The starting design is a helical minibinder of 82 residues that finds no well-defined position on its target, the small ribosomal subunit protein uS8 from the Parcubacteria group.

Starting design: GKLEELRRLSRELYRLIKKNPGSRDPEVIRRFARLYVRMEKILRKIPIGSKDPRVRYAHFLLRSLEYDYGEERLRRYAKAAQ

Target: MFSHKLKKTDIMDPLANFFSQIKNAQMVNKETLKVPYAKLKLAIAEVLVRTGYLESVERQGREVSRRMLVVKLKKDEDHPAIFGIRKVSKLGQRVYLPHKKIWPVRSGYGLAIISTPKGLMTDKEARKQGVGGEVICEVW

Predicted structure:
């Protein structure tokens, strides 16, 4: 019987767990992924939808304690829509324009999601708006 | 050409990854490493920032392997597999 013991991954880093779930679901070509709801997960997924990495996302459930986030993945024929997602440490560097994001290794392939006072946005959007923030993750 | 070879290697690597996600099996890692080195050799001859989808795809796959296994480990395994 599942008691009240939380899974180790959920306790330590729920966002990293979310990213692993997306990567794993993409790898096995699942159509949908259903995970416990969190405001930050929804905000990240919405950025991924508008940037073309995910098909759609929606919140399901009436009760706050049982709300779920339903992520619809893009179909994987020859290439995955998402090759990887890496959580950037929250103790990592804040990104304040115009730093060369992701350039050193893969020359701008992919994007970064930035948490700013104006909300979550991509590295390109943050640069255009002249705002800095915390780098949440990189997606490729 | 080298772009078509890169596409074929990328498809092979992706299929291997799907079949063996996160594998710790040395035989599987050697297969990953062999593909990694071959693809990296091709990519070194292609200008940085190419927008060709085949180039982007290959870079994404190699980045994923590097995060999972480490570049130096991959190179060691490729050498042992030859």

Structures and outcomes alike are computed rather than measured, so every verdict on binding is a prediction from a modelled interface. Each step applies changes to the baseline, meaning the best binder so far.

## Step 1: F60Y/R63D/Y67S

It seems that F60Y/R63D/Y67S, placed in helix 3 of the starting design, is unfavorable to predicted binding. The changes add a hydroxyl, reverse a charge and remove a ring, but neither design docks reliably, so contacts cannot explain the result.

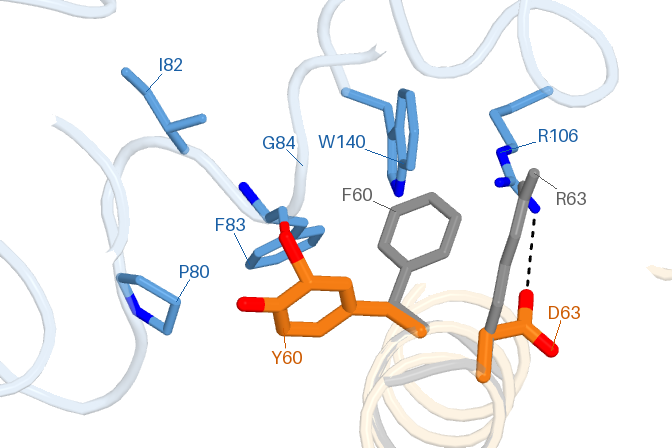
F60Y and R63D near target F83, R106 and W140, with the old binder laid onto the new pose, old side chains gray, new ones orange and target residues blue. In every panel, a dashed line is a polar contact in that particular model; the description keeps to bonds found in a majority of the models.

## Step 2: H59D/R63D

The H59D/R63D variant, set against the baseline, is predicted to be a weaker binder. Two aspartates make helix 3 more acidic, and the binder's placement stays too uncertain to suggest a cause.

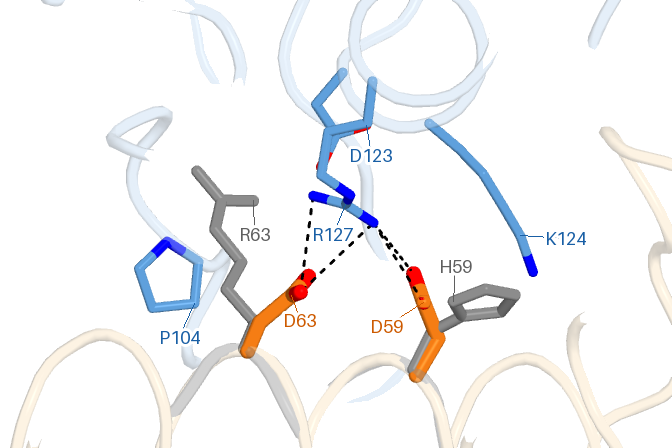
H59D and R63D near target P104, D123, K124 and R127, with the old binder laid onto the new pose.

## Step 3: K18N/S50N/S64Y

Modelled binding after K18N/S50N/S64Y is reduced. The changes fall in helix 1, a loop and helix 3, respectively, and again yield no dependable interface to interpret. The starting design remains the baseline.

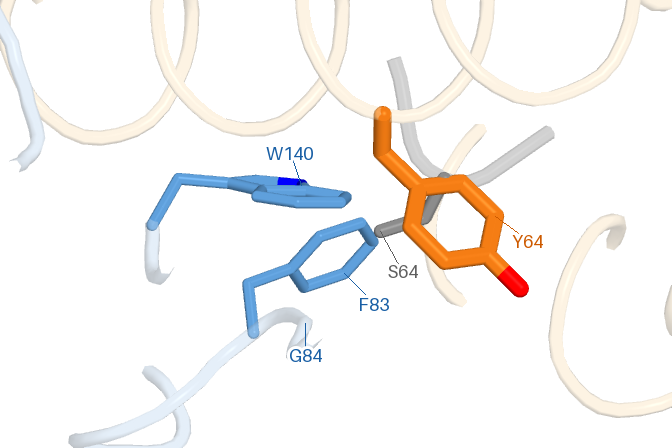
S64Y beside target F83, G84 and W140.

## Step 4: Y14W/Y57R

Placed in the baseline, Y14W/Y57R appears favorable to predicted binding. The binder now takes a defined position. In helix 1, W14 rests against target M27, H79 and P80, while R57 in helix 3 lies against target H79 and F83 and hydrogen-bonds to that histidine. The broad indole and long arginine plausibly anchor both helices on one patch, though neither can be credited alone. Both are carried forward.

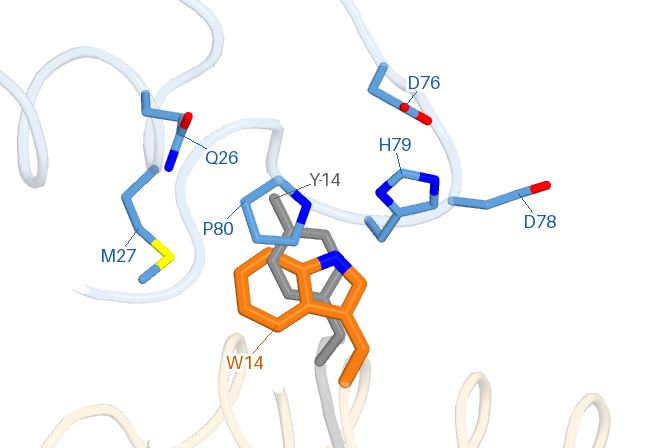
Y14W among target M27, D78, H79 and P80.

## Step 5: F60G

The F60G variant is predicted to be a far stronger binder than the baseline. In helix 3, F60 presses against target F83, Y109, G110 and W140, whereas glycine only grazes target F83 and W140. Binder R57 loses its hydrogen bond to target H79, but new ones involving backbone atoms join binder S10 to target H79 and binder W14 to target D78. Binder V55 also meets target Y109.

The ring probably acts as a wedge whose removal lets the surrounding surfaces fit better. G60 joins the baseline.

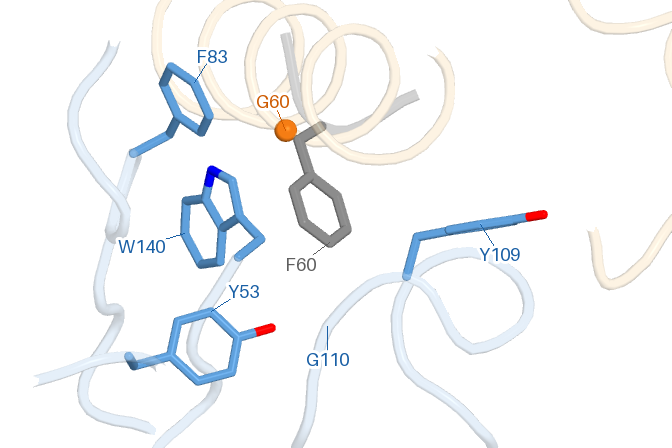
F60G facing target F83, Y109, G110 and W140.

## Step 6: K2E

Predicted binding after K2E is essentially unchanged. Neither side chain at this helix 1 position makes lasting contact with the target, which likely explains why the charge reversal matters little. The baseline keeps K2.

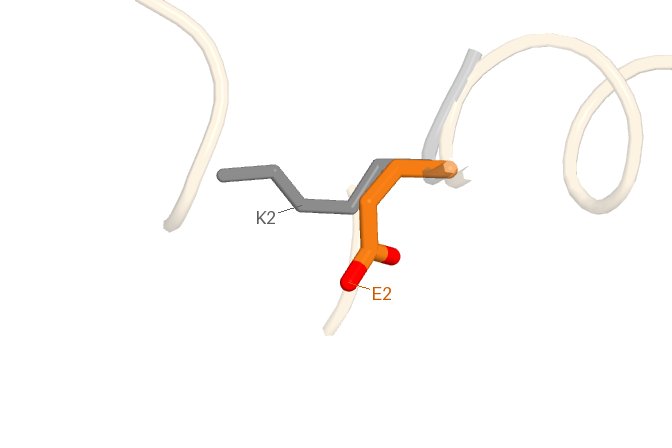
K2E, with no target residue near enough to be drawn.

## Step 7: K18Q/S64D/E66M

It seems that K18Q/S64D/E66M is highly unfavorable to predicted binding. In the baseline, K18 brushes target M27, S64 hydrogen-bonds to target W140 and the backbone of target F83, and E66 forms a salt bridge with target R106. The variant no longer docks reliably. Placing a carboxylate beside aromatic rings and removing the target arginine's partner could both be costly, but their effects are not separated.

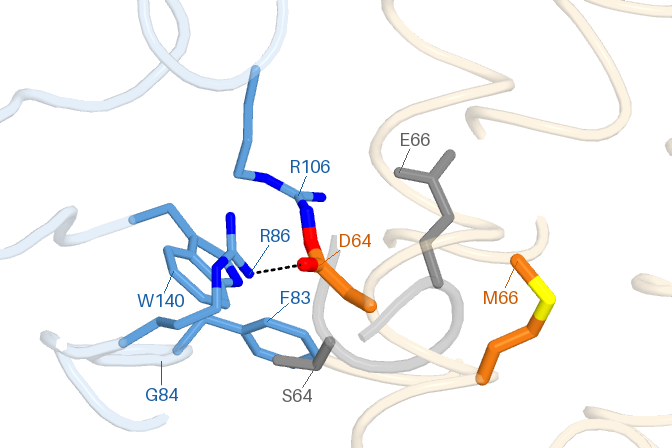
S64D and E66M with target F83, R106 and W140.

## Step 8: R56L/R63I

Set against the baseline, R56L/R63I is predicted to be a far weaker binder. In helix 3, R56 only skims target Y53 and Y109, and leucine settles against the latter. Binder I63 still touches target R106 and W140 but lacks the salt bridge from R63 to target E138. Binder S10, W14 and S50 also lose hydrogen bonds. The hydrophobic replacements apparently fail to make up for one or both arginines.

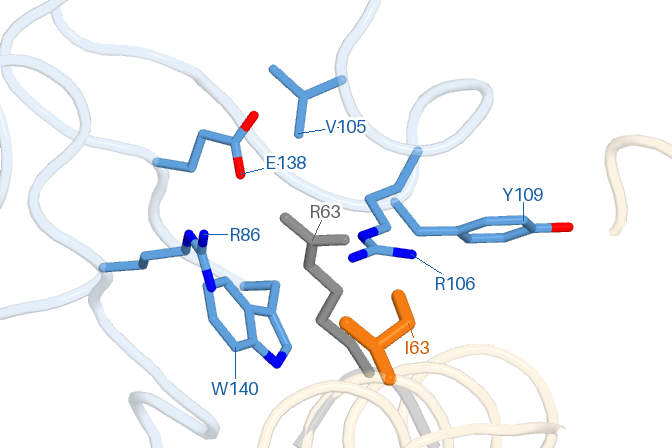
R63I among target R86, R106, E138 and W140.

## Step 9: R57N

Computed binding after R57N is reduced. Binder R57 forms salt bridges with target D76 and E77. Asparagine stays against target H79 and F83, even hydrogen-bonding to the histidine, but loses both bridges. This acidic target loop seems to prefer a long, positive side chain.

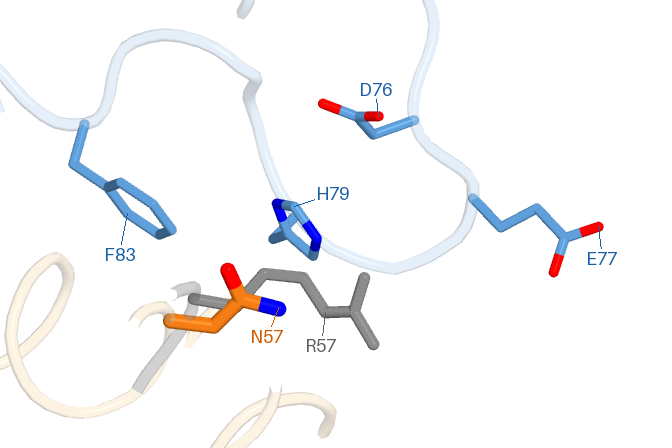
R57N beside target D76, E77, H79 and F83.

## Step 10: H59E

Introduced into the baseline, H59E looks strongly unfavorable to predicted binding. H59, in helix 3, lies against target R106 and Y109 and hydrogen-bonds to the arginine. With glutamate, the binder has no reliable placement. An acid might seem a natural partner for arginine, but the histidine's flat ring and hydrogen-bond geometry probably matter more here.

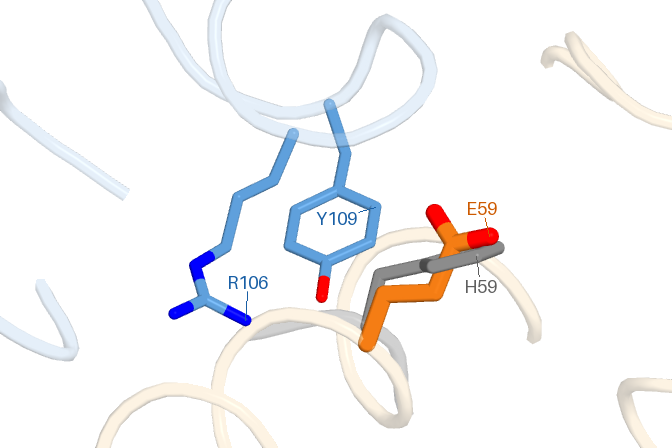
H59E with target R106 and Y109.

## Step 11: E40K/R57E/L62V

The E40K/R57E/L62V variant is expected to bind more weakly than the baseline. Binder position 40, in helix 2, has no steady contact either way, and V62 gives up only a glancing contact with target R106. Binder E57 still meets target H79 and F83 but forfeits the salt bridges to target D76 and E77. That loss is the likeliest cause, given the result for R57N.

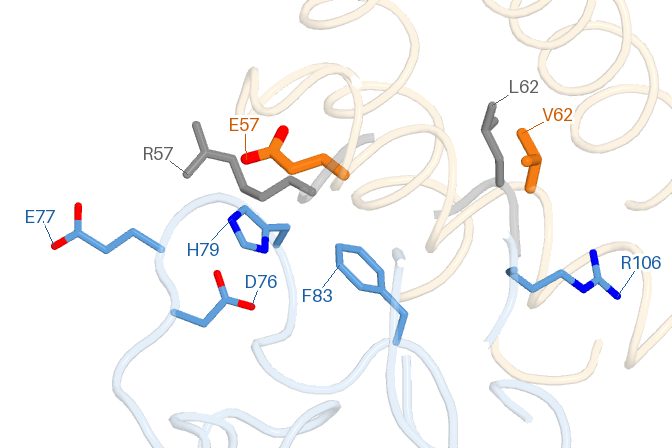
R57E and L62V with target D76, E77, H79, F83 and R106.

## Step 12: P47G/E66S

Modelled binding after P47G/E66S is reduced. The binder's loop loses the light touch of P47 on target Y109, its helix 3 loses the salt bridge from E66 to target R106, and its position shifts. A more flexible loop, the missing charge pair, or both may be responsible.

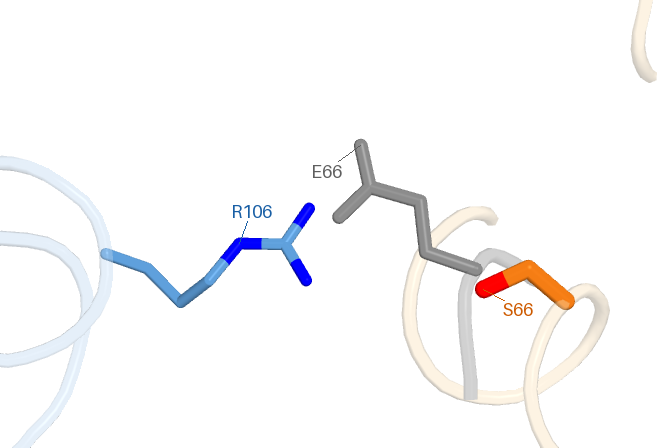
E66S opposite target R106.

## Step 13: R57H

It seems that R57H, placed in the baseline, is unfavorable to predicted binding. Histidine keeps contact with target H79 and F83 and adds a hydrogen bond to the former, but the bridges to target D76 and E77 vanish and the binder moves. Shorter than arginine and mostly neutral, it probably falls short for the same reason as asparagine.

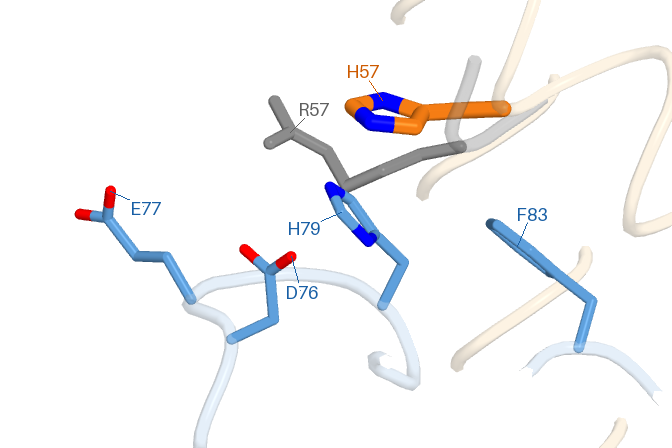
R57H beside target D76, E77, H79 and F83.

## Step 14: R56E

The R56E variant is predicted to be a much weaker binder than the baseline. Glutamate lies against target Y109, which arginine only skims, yet the binder shifts, its S10 and W14 lose hydrogen bonds, and its R57 no longer rests on target D76. The sparse contacts of R56 do not explain so large a loss. Repulsion from the target's acidic loop is one possibility.

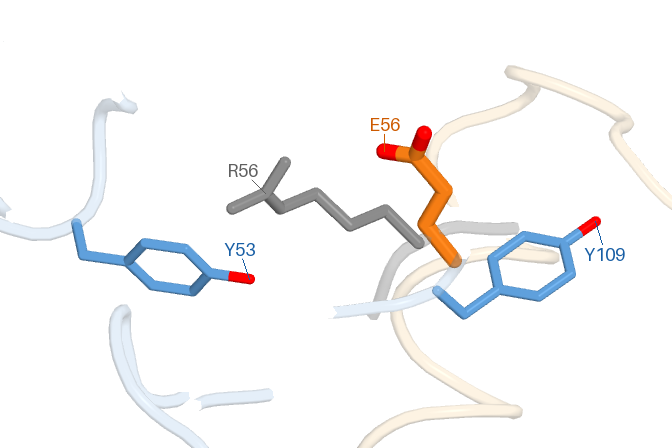
R56E near target Y53 and Y109.

## Step 15: R11I/G60Y/Y67T

Predicted binding after R11I/G60Y/Y67T is sharply reduced. In helix 1, R11I removes a salt bridge to target D78. In helix 3, Y67T keeps contact with target W140 but loses target R86. Binder Y60 puts a ring back against target F83, Y109 and W140, and the contacts gained with F60G disappear. This fits the wedge interpretation, although all three changes may contribute.

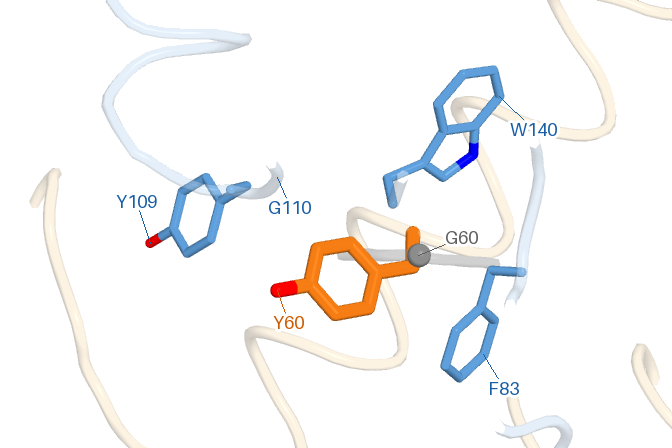
G60Y facing target F83, Y109, G110 and W140.

## Step 16: P47N/R56N

In the baseline, P47N/R56N appears highly unfavorable to computed binding. Binder N47 loses the proline's slight contact with target Y109, binder N56 settles against that tyrosine, and the pose shifts. The loop change may contribute, but every variant lacking R56 has fared far worse, suggesting that contact with target Y109 cannot replace the arginine's charge or reach.

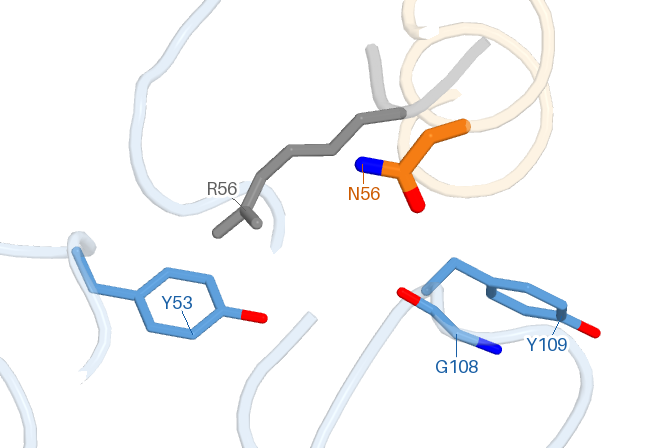
R56N near target Y53, G108 and Y109.

## Step 17: K18R/L61N/S64T

The K18R/L61N/S64T variant, set against the baseline, is predicted to be a stronger binder. Where binder K18 only brushes target M27, R18 hydrogen-bonds to its backbone. In helix 3, N61 touches target F83 as leucine does, and T64 keeps the hydrogen bond to target W140 while losing the one to target F83. Binder W14 also loses its bond to target D78.

The new helix 1 contact may outweigh these losses, and threonine may fill its site better than serine, but no change is tested alone. All three are carried forward.

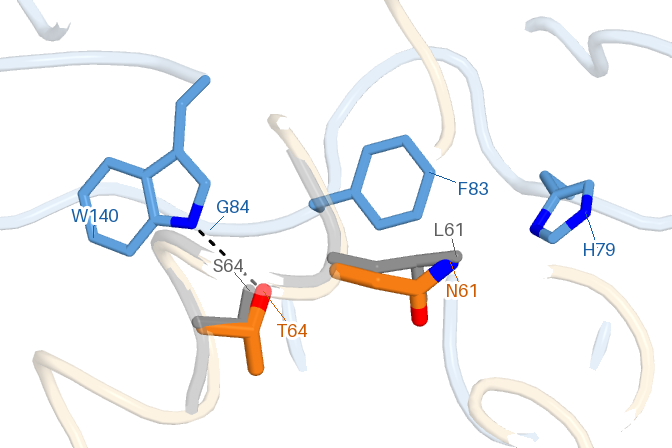
S64T and L61N with target H79, F83, G84 and W140.

## Step 18: K2E/R63Y

Modelled binding after K2E/R63Y is about the same. Binder position 2 remains outside the interface. Like R63, Y63 lies against target R106 and W140, but it hydrogen-bonds to target E138 instead of forming a salt bridge. It also removes a positive charge near target R86, so the loss and the relief may cancel. The baseline stands.

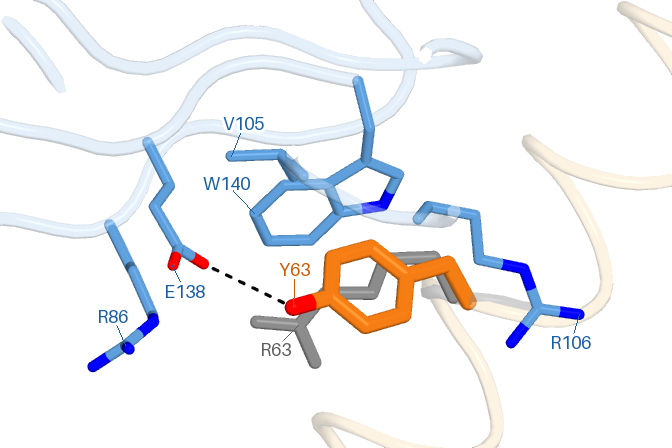
R63Y among target R86, R106, E138 and W140.

## Step 19: K41R/R63Y/A80E

It seems that K41R/R63Y/A80E is inconsequential for predicted binding. Binder positions 41 and 80, in helices 2 and 4, make no lasting target contact. Binder Y63 repeats its exchange at target E138 and also reaches target V105, without evident benefit. None of these changes is kept.

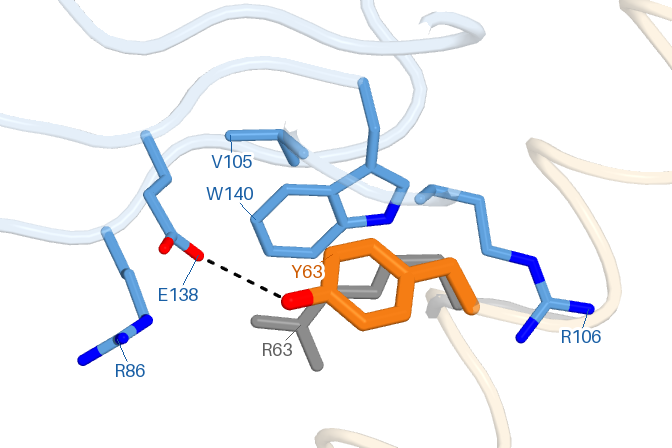
R63Y with target V105, R106, E138 and W140.

## The resulting design and what the target favors

The best design comes from step 17 and carries Y14W/K18R/Y57R/F60G/L61N/S64T. Its interface is confidently modelled, and it is predicted to bind far better than the start.

Final design: GKLEELRRLSRELWRLIRKNPGSRDPEVIRRFARLYVRMEKILRKIPIGSKDPRVRRAHGNLRTLEYDYGEERLRRYAKAAQ

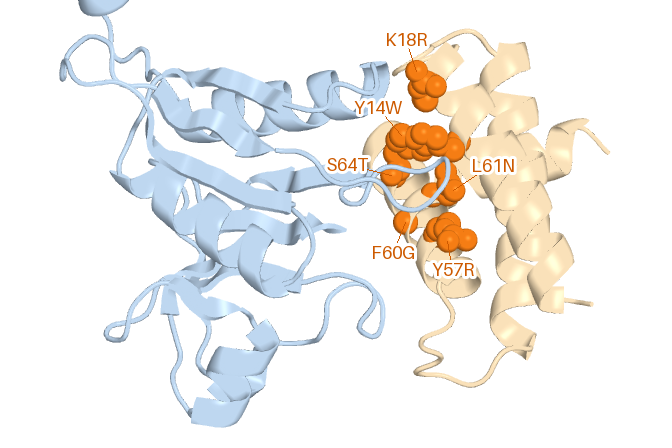
The whole final complex, with the target pale blue, the binder pale orange and side chains that differ from the start as orange spheres.

The predictions favor positive side chains facing the target's acidic loop. In the final model, binder R56 pairs with target D76 and hydrogen-bonds to the backbone of target A81, while binder R57 pairs with target D76 and E77. Single changes support both arginines. From helix 1, R7 and R11 add salt bridges to target E77 and D78, respectively, the large aromatic W14 covers target M27, H79, P80 and F83, and R18 reaches the backbone of target M27.

Along the rest of binder helix 3, the predictions favor histidine at 59 against target R106 and Y109, glycine at 60 to leave room for the target's aromatic rings, and a small hydroxyl side chain at 64 for target W140. Binder E66 pairs with target R106, and binder Y67 rests on target R86 and W140. The evidence for binder positions 11, 14, 18, 64, 66 and 67 comes only from combined changes, and position 63 appears to accept arginine or tyrosine.

On these predictions, the things to avoid in the binder are a bulky ring at 60, glutamate at 59, and the loss of arginine at 56 or 57.